Biochemist: The target is an actinomycete superfamily I DNA/RNA helicase, possibly just one domain: MADWLDQGVRPDEIAVCTRFNLLQDKVREQLTAEGIPAVKVRDRPGADVVAVRLASMHAMKGLEFRCVAVLGVTAGAVPFAKEVTPAEVDSLQHESDLLQQRCPLFVACTRARERLAVSYSGTPSPFLPTDGAG

The starting design is a 70-residue minibinder: MSDDDQFFFIIRILKRFFGSKFYVLRITPELREFMKEIERKLEESDDEDVWEEAMEDLMDLLKKFFKEEE

Here is the predicted structure of the unmutated complex.
């Protein structure tokens, strides 16, 4: 068994991904209160910084982590309604906007090498399966 | 400590504070290769049909492994 088991999954191998940057401060506060250091990807932490990486979905592009938790995949936030043209205004732009809103969720979910966790509060995003029962 | 313990500890903190439901999926080597293949296809095309197929494949995987963790 390789010695990496003595170290486990280091915090810098974990990403917590949110739709909006504002939630990252709350996540960092709660993790820090439990003794888990966390830093924001947008602050460009060095690779040697042993802390959980906090990122927006868009910021996950080009990154890869052993474990990724994607927070806030909730109706109204994914897709973000302000960025979706109403279908009655322009149906072609509406479909293009919806596709653009799916891309960051897909990118965030595919950055995980070993574990992916996806979460929502209240009503889940319409982009998620409604449930395991169909 | 096992390689998963830190991650699940973080999930428990987040679940408690945010009142969120979490669904956890283990990425097997086969699943990872499948996801890489889809990503490669998407890099070759911005075709809407390719993106819809990729999203359907991801949804099928999530549904298959979609489990609530408390």
């Amino acid at each position: 068994m390789a010695d990496w088991l003595d170290q486990g999954v280091r915090p810098d191998e974990i990403a917590v991904c949110t739709r909006f940057n504002l939630l990252q401060d709350k996540v960092r506060e709660q993790l820090t209160a439990e003794g888990i250091p966390a830093v924001k990807v947008r602050d460009r932490p060095g690779a040697d910084v042993v802390a959980v990486r906090l990122a927006s979905m868009h910021a996950m592009k080009g990154l890869e982590f052993r474990c990724v938790a994607v927070l806030g995949v909730t109706a109204g936030a994914v897709p973000f309604a302000k960025e979706v043209t109403p279908a009655e205004v322009d149906s072609l732009q509406h479909e293009s906007d919806l596709l653009q809103q799916r891309c960051p969720l897909f990118v965030a979910c595919t950055r995980a090498r070993e574990r992916l966790a996806v979460s929502y509060s209240g009503t889940p995003s319409p982009f998620l399966p409604t449930d395991g029962a169909g | 400590m096992s390689d998963d313990d830190q991650f699940f500890f973080i999930i428990r903190i987040l679940k408690r504070f945010f009142g969120s439901k979490f669904y956890v999926l283990r990425i097997t080597p086969e699943l990872r290769e499948f996801m890489k293949e889809i990503e490669r296809k998407l890099e070759e095309s911005d075709d809407e049909d390719v993106w819809e197929e990729a999203m359907e494949d991801l949804m099928d995987l999530l549904k298959k492994f979609f489990k609530e963790e408390e």

Where does it sit?

Structural biologist: Its first helix lies against a hydrophobic target patch including Ile14, Val27 and Leu71. Its strand pairs with the target strand from Leu116 to Tyr120, and its other two helices gather around target Phe106. All structures and outcomes here are computed, and no experiment supports them.

Biochemist: What does Phe18→Ile + Phe22→Gln do to the binder?

Structural biologist: The calculation strongly disfavors it. Originally, Phe18 rests on target Leu23, Lys26 and Val27, and Phe22 on target Leu71 and Ser119. Without both rings, the binder cannot be placed reliably, perhaps because too much nonpolar surface is lost.

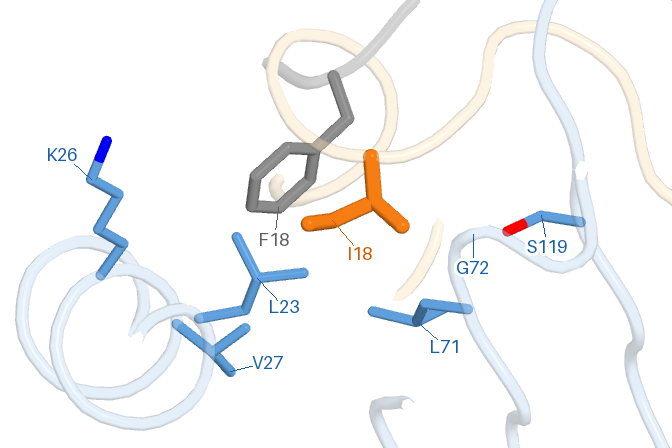
Phe18→Ile near target Leu23, Lys26 and Val27, with the old side chain gray, the new one orange and target residues blue. Here and below, any dashes link polar atoms that lie close in one sampled model; a bond that most other predictions lack is treated as absent in the text.

Biochemist: And Leu14→Thr + Arg26→Gln?

Structural biologist: That design is disfavored. In the first helix, Leu14 reaches target Val16, Val27 and Leu71, while the shorter, polar threonine keeps only Leu71. Gln26 trades an awkward proximity to positive target Arg115 for a hydrogen bond to the target's Glu114 backbone, apparently without compensating.

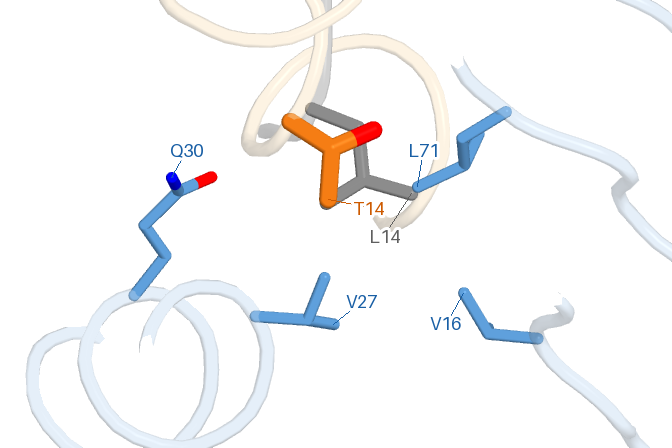
Leu14→Thr with target Val16, Val27 and Leu71.

Biochemist: How about Asp4→Glu + Arg32→Tyr?

Structural biologist: The calculation is essentially indifferent, so the starting design remains the running best. Glu4 preserves the salt bridge to target Arg115. Tyr32 still leans on target Arg113, but replaces a salt bridge to target Glu64 with a hydrogen bond.

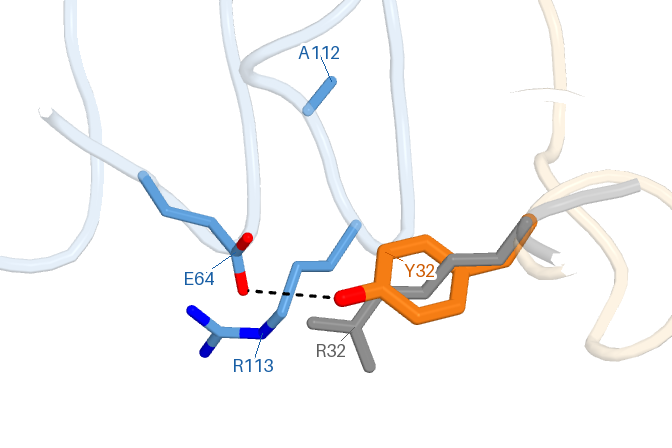
Arg32→Tyr with target Glu64 and Arg113.

Biochemist: What about Arg32→Leu + Trp51→Met?

Structural biologist: Strongly favored, it becomes the running best. In the second helix, Leu32 lies against target Arg113 without arginine's like charge, and binder Lys36 takes over the salt bridge to target Glu64. Met51 only grazes target Leu99, whereas tryptophan also covered Cys103 and Phe106. Charge relief may help, but Tyr32 removed that charge too, so the contacts leave the gain largely unexplained.

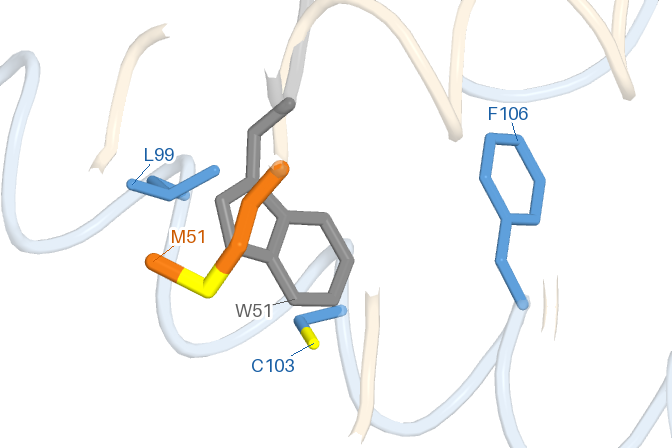
Trp51→Met with target Leu99, Cys103 and Phe106.

Biochemist: And Asp3→Tyr + Gln6→Arg?

Structural biologist: The calculation disfavors this pair. Tyr3 gives up a salt bridge to target Arg66 and finds no lasting partner. Arg6 hydrogen-bonds to the backbone of target Trp4 and Val9, improving on glutamine's faint contacts, but that seems insufficient.

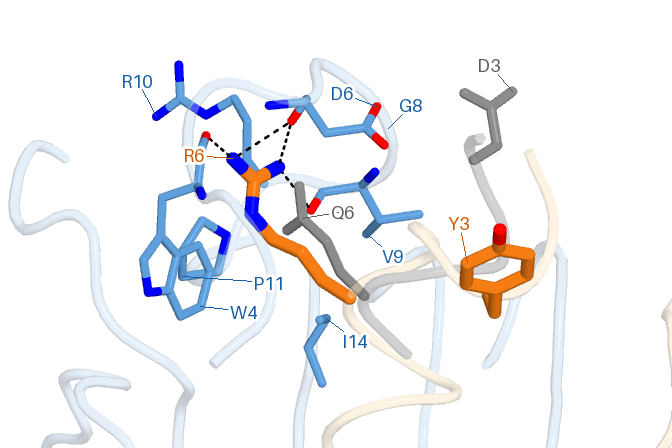
Gln6→Arg + Asp3→Tyr with target Trp4, Asp6 and Val9.

Biochemist: What happens with Lys21→Ala + Phe66→Ala?

Structural biologist: It is heavily disfavored. Ala21 retains the strand's backbone hydrogen bond to target Tyr120. Near the binder's tail, however, Phe66 covers target Leu116 and Val118, which alanine cannot reach, making that mutation the likelier cause.

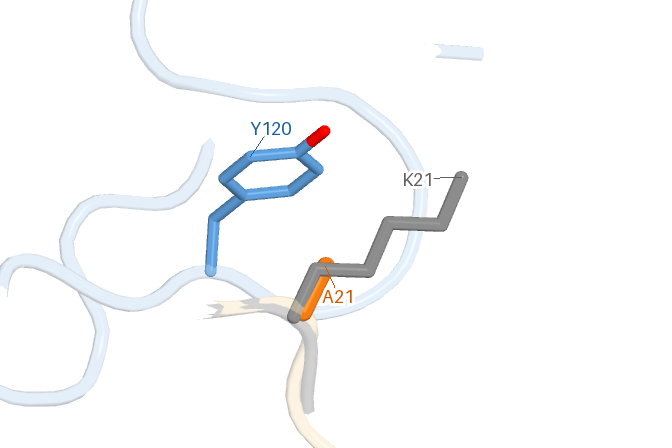
Lys21→Ala with target Tyr120.

Biochemist: And Glu56→Asp + Met59→Lys?

Structural biologist: The calculation favors it, and both third-helix mutations join the running best. Asp56 forms a salt bridge with target Arg102, which glutamate hardly reached. Lys59 keeps methionine's contacts with target Phe106 and Pro129, though not Phe127 and Leu128. The new charge pair plausibly helps, but neither mutation appears alone.

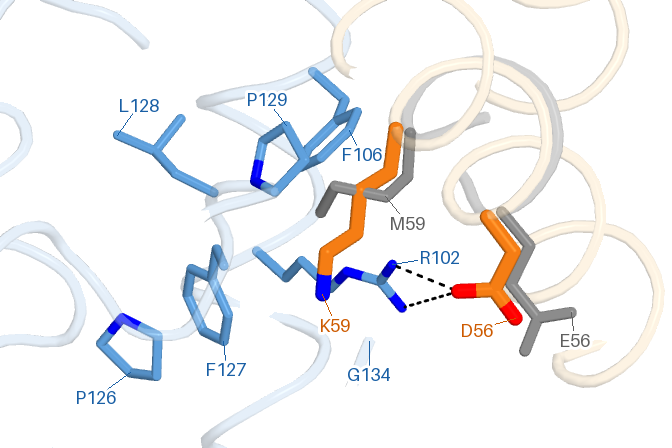
Met59→Lys + Glu56→Asp with target Arg102, Phe106 and Pro129.

Biochemist: How does Met35→Gln + Phe66→Met fare?

Structural biologist: It is sharply disfavored. Gln35 turns a marginal second-helix contact into a hydrogen bond to the target's Ala112 backbone. Met66 meets target Pro129 instead of Leu116 and Val118, suggesting that a flexible chain substitutes poorly for the ring.

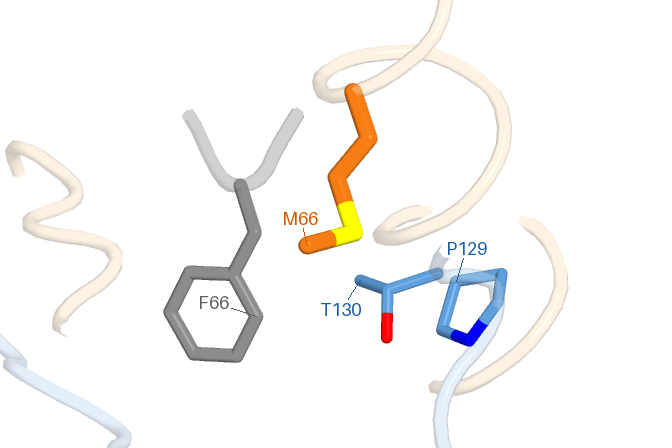
Phe66→Met with target Pro129 and Thr130, the old binder superimposed on the new pose.

Biochemist: What of Asp4→Tyr + Asp57→Gly?

Structural biologist: The calculation disfavors it by a wide margin. Asp4 has no persistent contact in the running best, whereas Tyr4 nestles against target Val9, Cys67, Glu114 and Arg115. Position 57 stays clear of the target, so contacts at these positions don't explain the drop. Glycine's flexibility may destabilize the third helix.

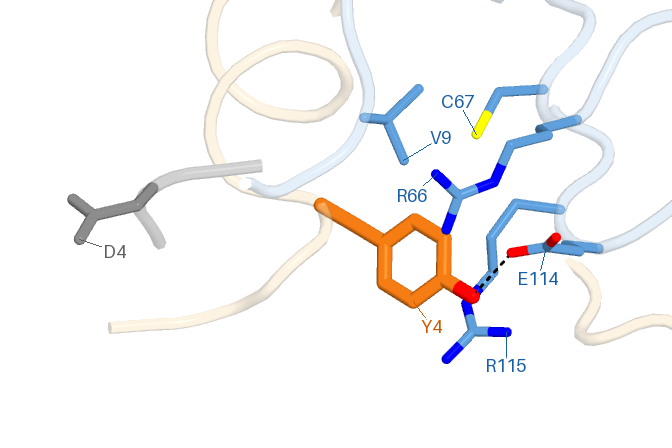
Asp4→Tyr with target Val9, Cys67, Glu114 and Arg115, the old binder superimposed on the new pose.

Biochemist: And Phe9→Tyr + Phe66→His?

Structural biologist: This design is strongly disfavored. Tyr9 stays on target Ile36 and adds a hydrogen bond to target Glu34. His66 loses target Leu116 and Val118, its polar ring probably being a poor match for those greasy side chains.

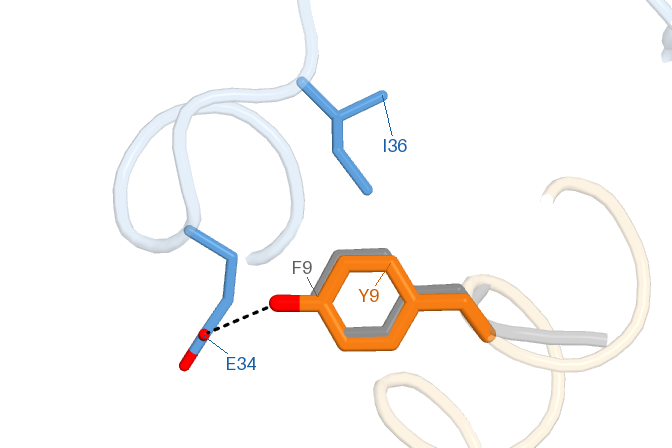
Phe9→Tyr with target Glu34 and Ile36.

Biochemist: What about Leu25→Ser + Ile38→Leu?

Structural biologist: The calculation heavily disfavors it. Ser25 maintains the backbone pairing with target Leu116, and Leu38 gains target Phe106, where isoleucine merely brushed target Thr110. Elsewhere, binder Glu39 and Leu42 lose packing. Serine might leave a hydrophobic gap beside the strand, though the contacts don't establish that.

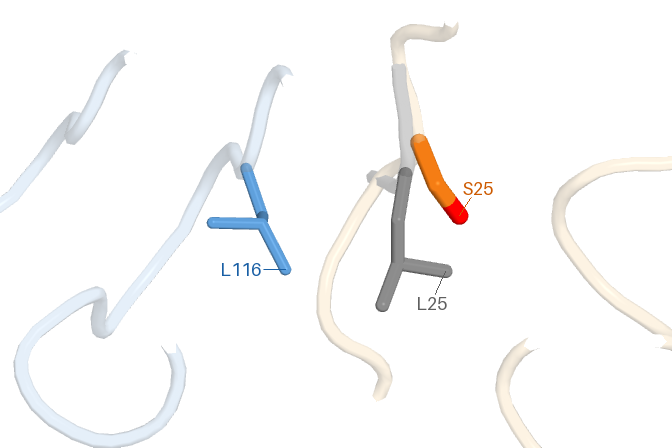
Leu25→Ser with target Leu116.

Biochemist: And Glu39→Asp + Lys59→Leu?

Structural biologist: These mutations are disfavored. Asp39 keeps the salt bridge to target Arg111 and hydrogen-bonds to target Thr110, but no longer lies along the arginine. Leu59 adds contact with target Leu128. The shorter acid or the lost positive charge could be responsible.

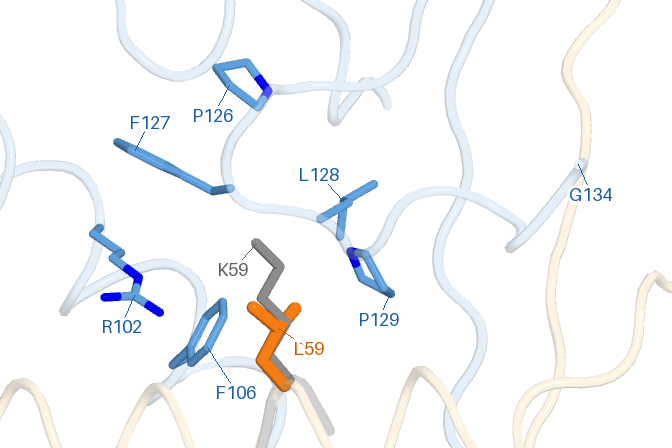
Lys59→Leu with target Phe106, Leu128 and Pro129.

Biochemist: How about Glu43→Ser + Phe66→Leu?

Structural biologist: The calculation disfavors that too. Ser43 forfeits the second helix's other salt bridge to target Arg111 and scarcely reaches target Lys61. Leu66 shifts from target Leu116 and Val118 to Pro129. Either loss could matter.

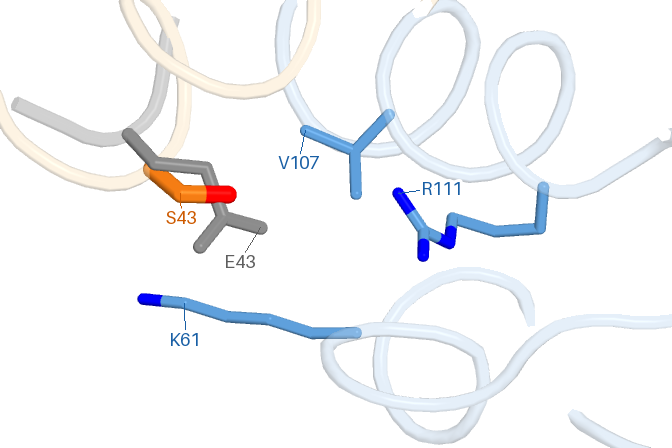
Glu43→Ser with target Lys61 and Arg111.

Biochemist: And Ile27→Val + Glu39→Asp?

Structural biologist: It is strongly disfavored. Just past the binder's strand, Val27 retains isoleucine's contacts with target Ala112 through Arg115. Asp39 keeps its salt bridge but loses packing against target Thr110 and Arg111. Both designs containing Asp39 fall behind, hinting that glutamate's length matters.

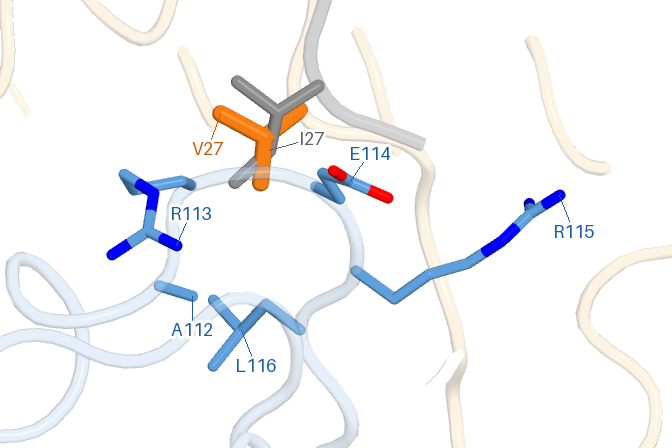
Ile27→Val with target Ala112, Arg113, Glu114 and Arg115.

Biochemist: What does Gly19→Ala + Leu32→Phe do?

Structural biologist: The calculation sharply disfavors it. Ala19, like glycine, only skims target Ser121, while Phe32 extends beyond target Arg113 to Glu64 and Ala112. Those contacts don't explain the drop. The turn before the strand may need glycine's backbone freedom, and binder Phe66 also slips off target Leu116.

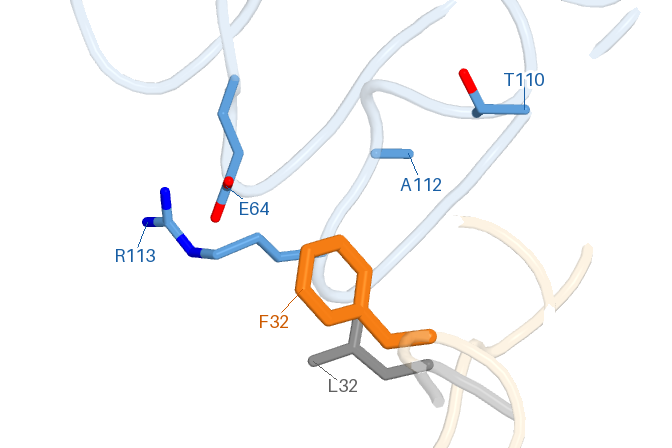
Leu32→Phe with target Glu64, Ala112 and Arg113.

Biochemist: And Asp4→Tyr + Met51→Lys?

Structural biologist: This design is favored and becomes the running best. Tyr4 again settles against target Val9, Cys67, Glu114 and Arg115, hydrogen-bonding to Glu114, while binder Asp3 pairs with the target's Val9 backbone. Lys51 relinquishes methionine's contact with target Cys103. Tyrosine's similar fit in both designs points toward Gly57 as the earlier problem, although lysine may contribute here.

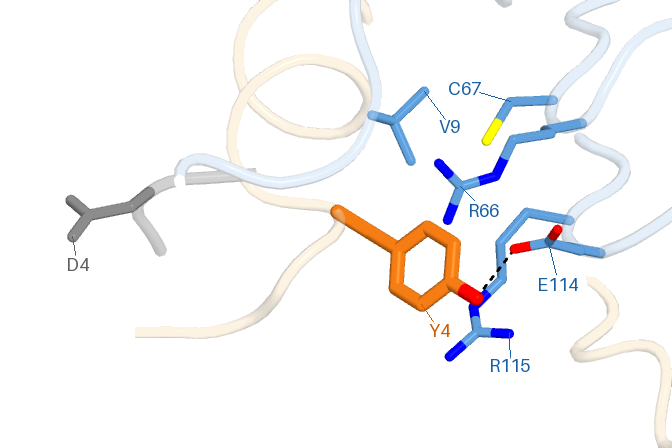
Asp4→Tyr with target Val9, Cys67, Glu114 and Arg115, the old binder superimposed on the new pose.

Biochemist: What about Ser2→His + Phe17→Leu?

Structural biologist: The calculation disfavors it. Neither serine nor histidine engages the target, and in the first helix Leu17 meets target Lys26 and Gln30 just as phenylalanine does. The ring may cover them better, but the contacts give no clear reason.

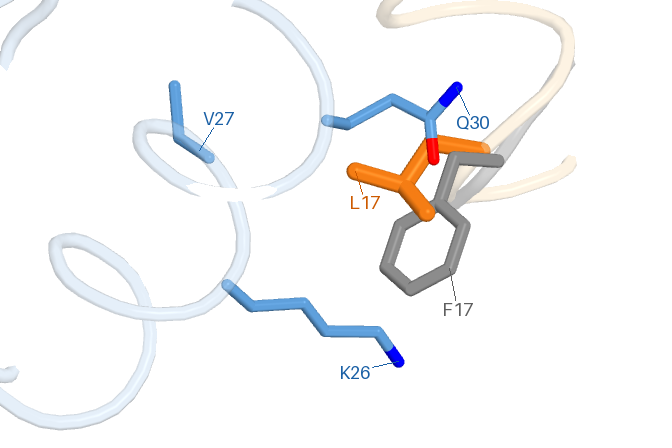
Phe17→Leu with target Lys26, Val27 and Gln30.

Biochemist: Which design comes out best overall?

Structural biologist: The one carrying Asp4→Tyr + Arg32→Leu + Trp51→Lys + Glu56→Asp + Met59→Lys. It is strongly favored over the start and has a confidently predicted interface: MSDYDQFFFIIRILKRFFGSKFYVLRITPELLEFMKEIERKLEESDDEDVKEEAMDDLKDLLKKFFKEEE

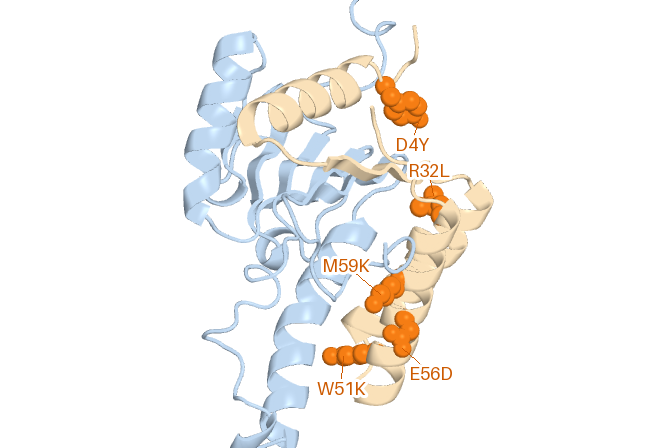
The whole final complex, with the target pale blue, the binder pale orange and side chains that differ from the start as orange spheres.

Biochemist: So what does this target want from a binder?

Structural biologist: The predictions favor a hydrophobic first helix, with binder Phe7, Ile10, Leu14, Phe17 and Phe18 covering the surface around target Ile14, Val27 and Leu31, and Phe22 beside target Leu71. Binder residues 21, 23, 25 and 27 supply backbone hydrogen bonds along the target's strand. Binder Leu42, Met55 and Leu58 surround target Phe106, while Phe66 covers target Leu116 and Val118.

Around the edges, they favor tyrosine at binder position 4, leucine at 32, lysine at 59, and acids facing target arginines: Glu39 opposite Arg111 and Asp56 opposite Arg102. Position 51 needs no bulky ring.

Because the mutations come in pairs, individual blame remains an inference. Still, the predictions argue against replacing binder Phe66 or Gly19, shortening Glu39, putting glycine in the third helix, or making hydrophobic positions such as 14, 22 and 25 polar.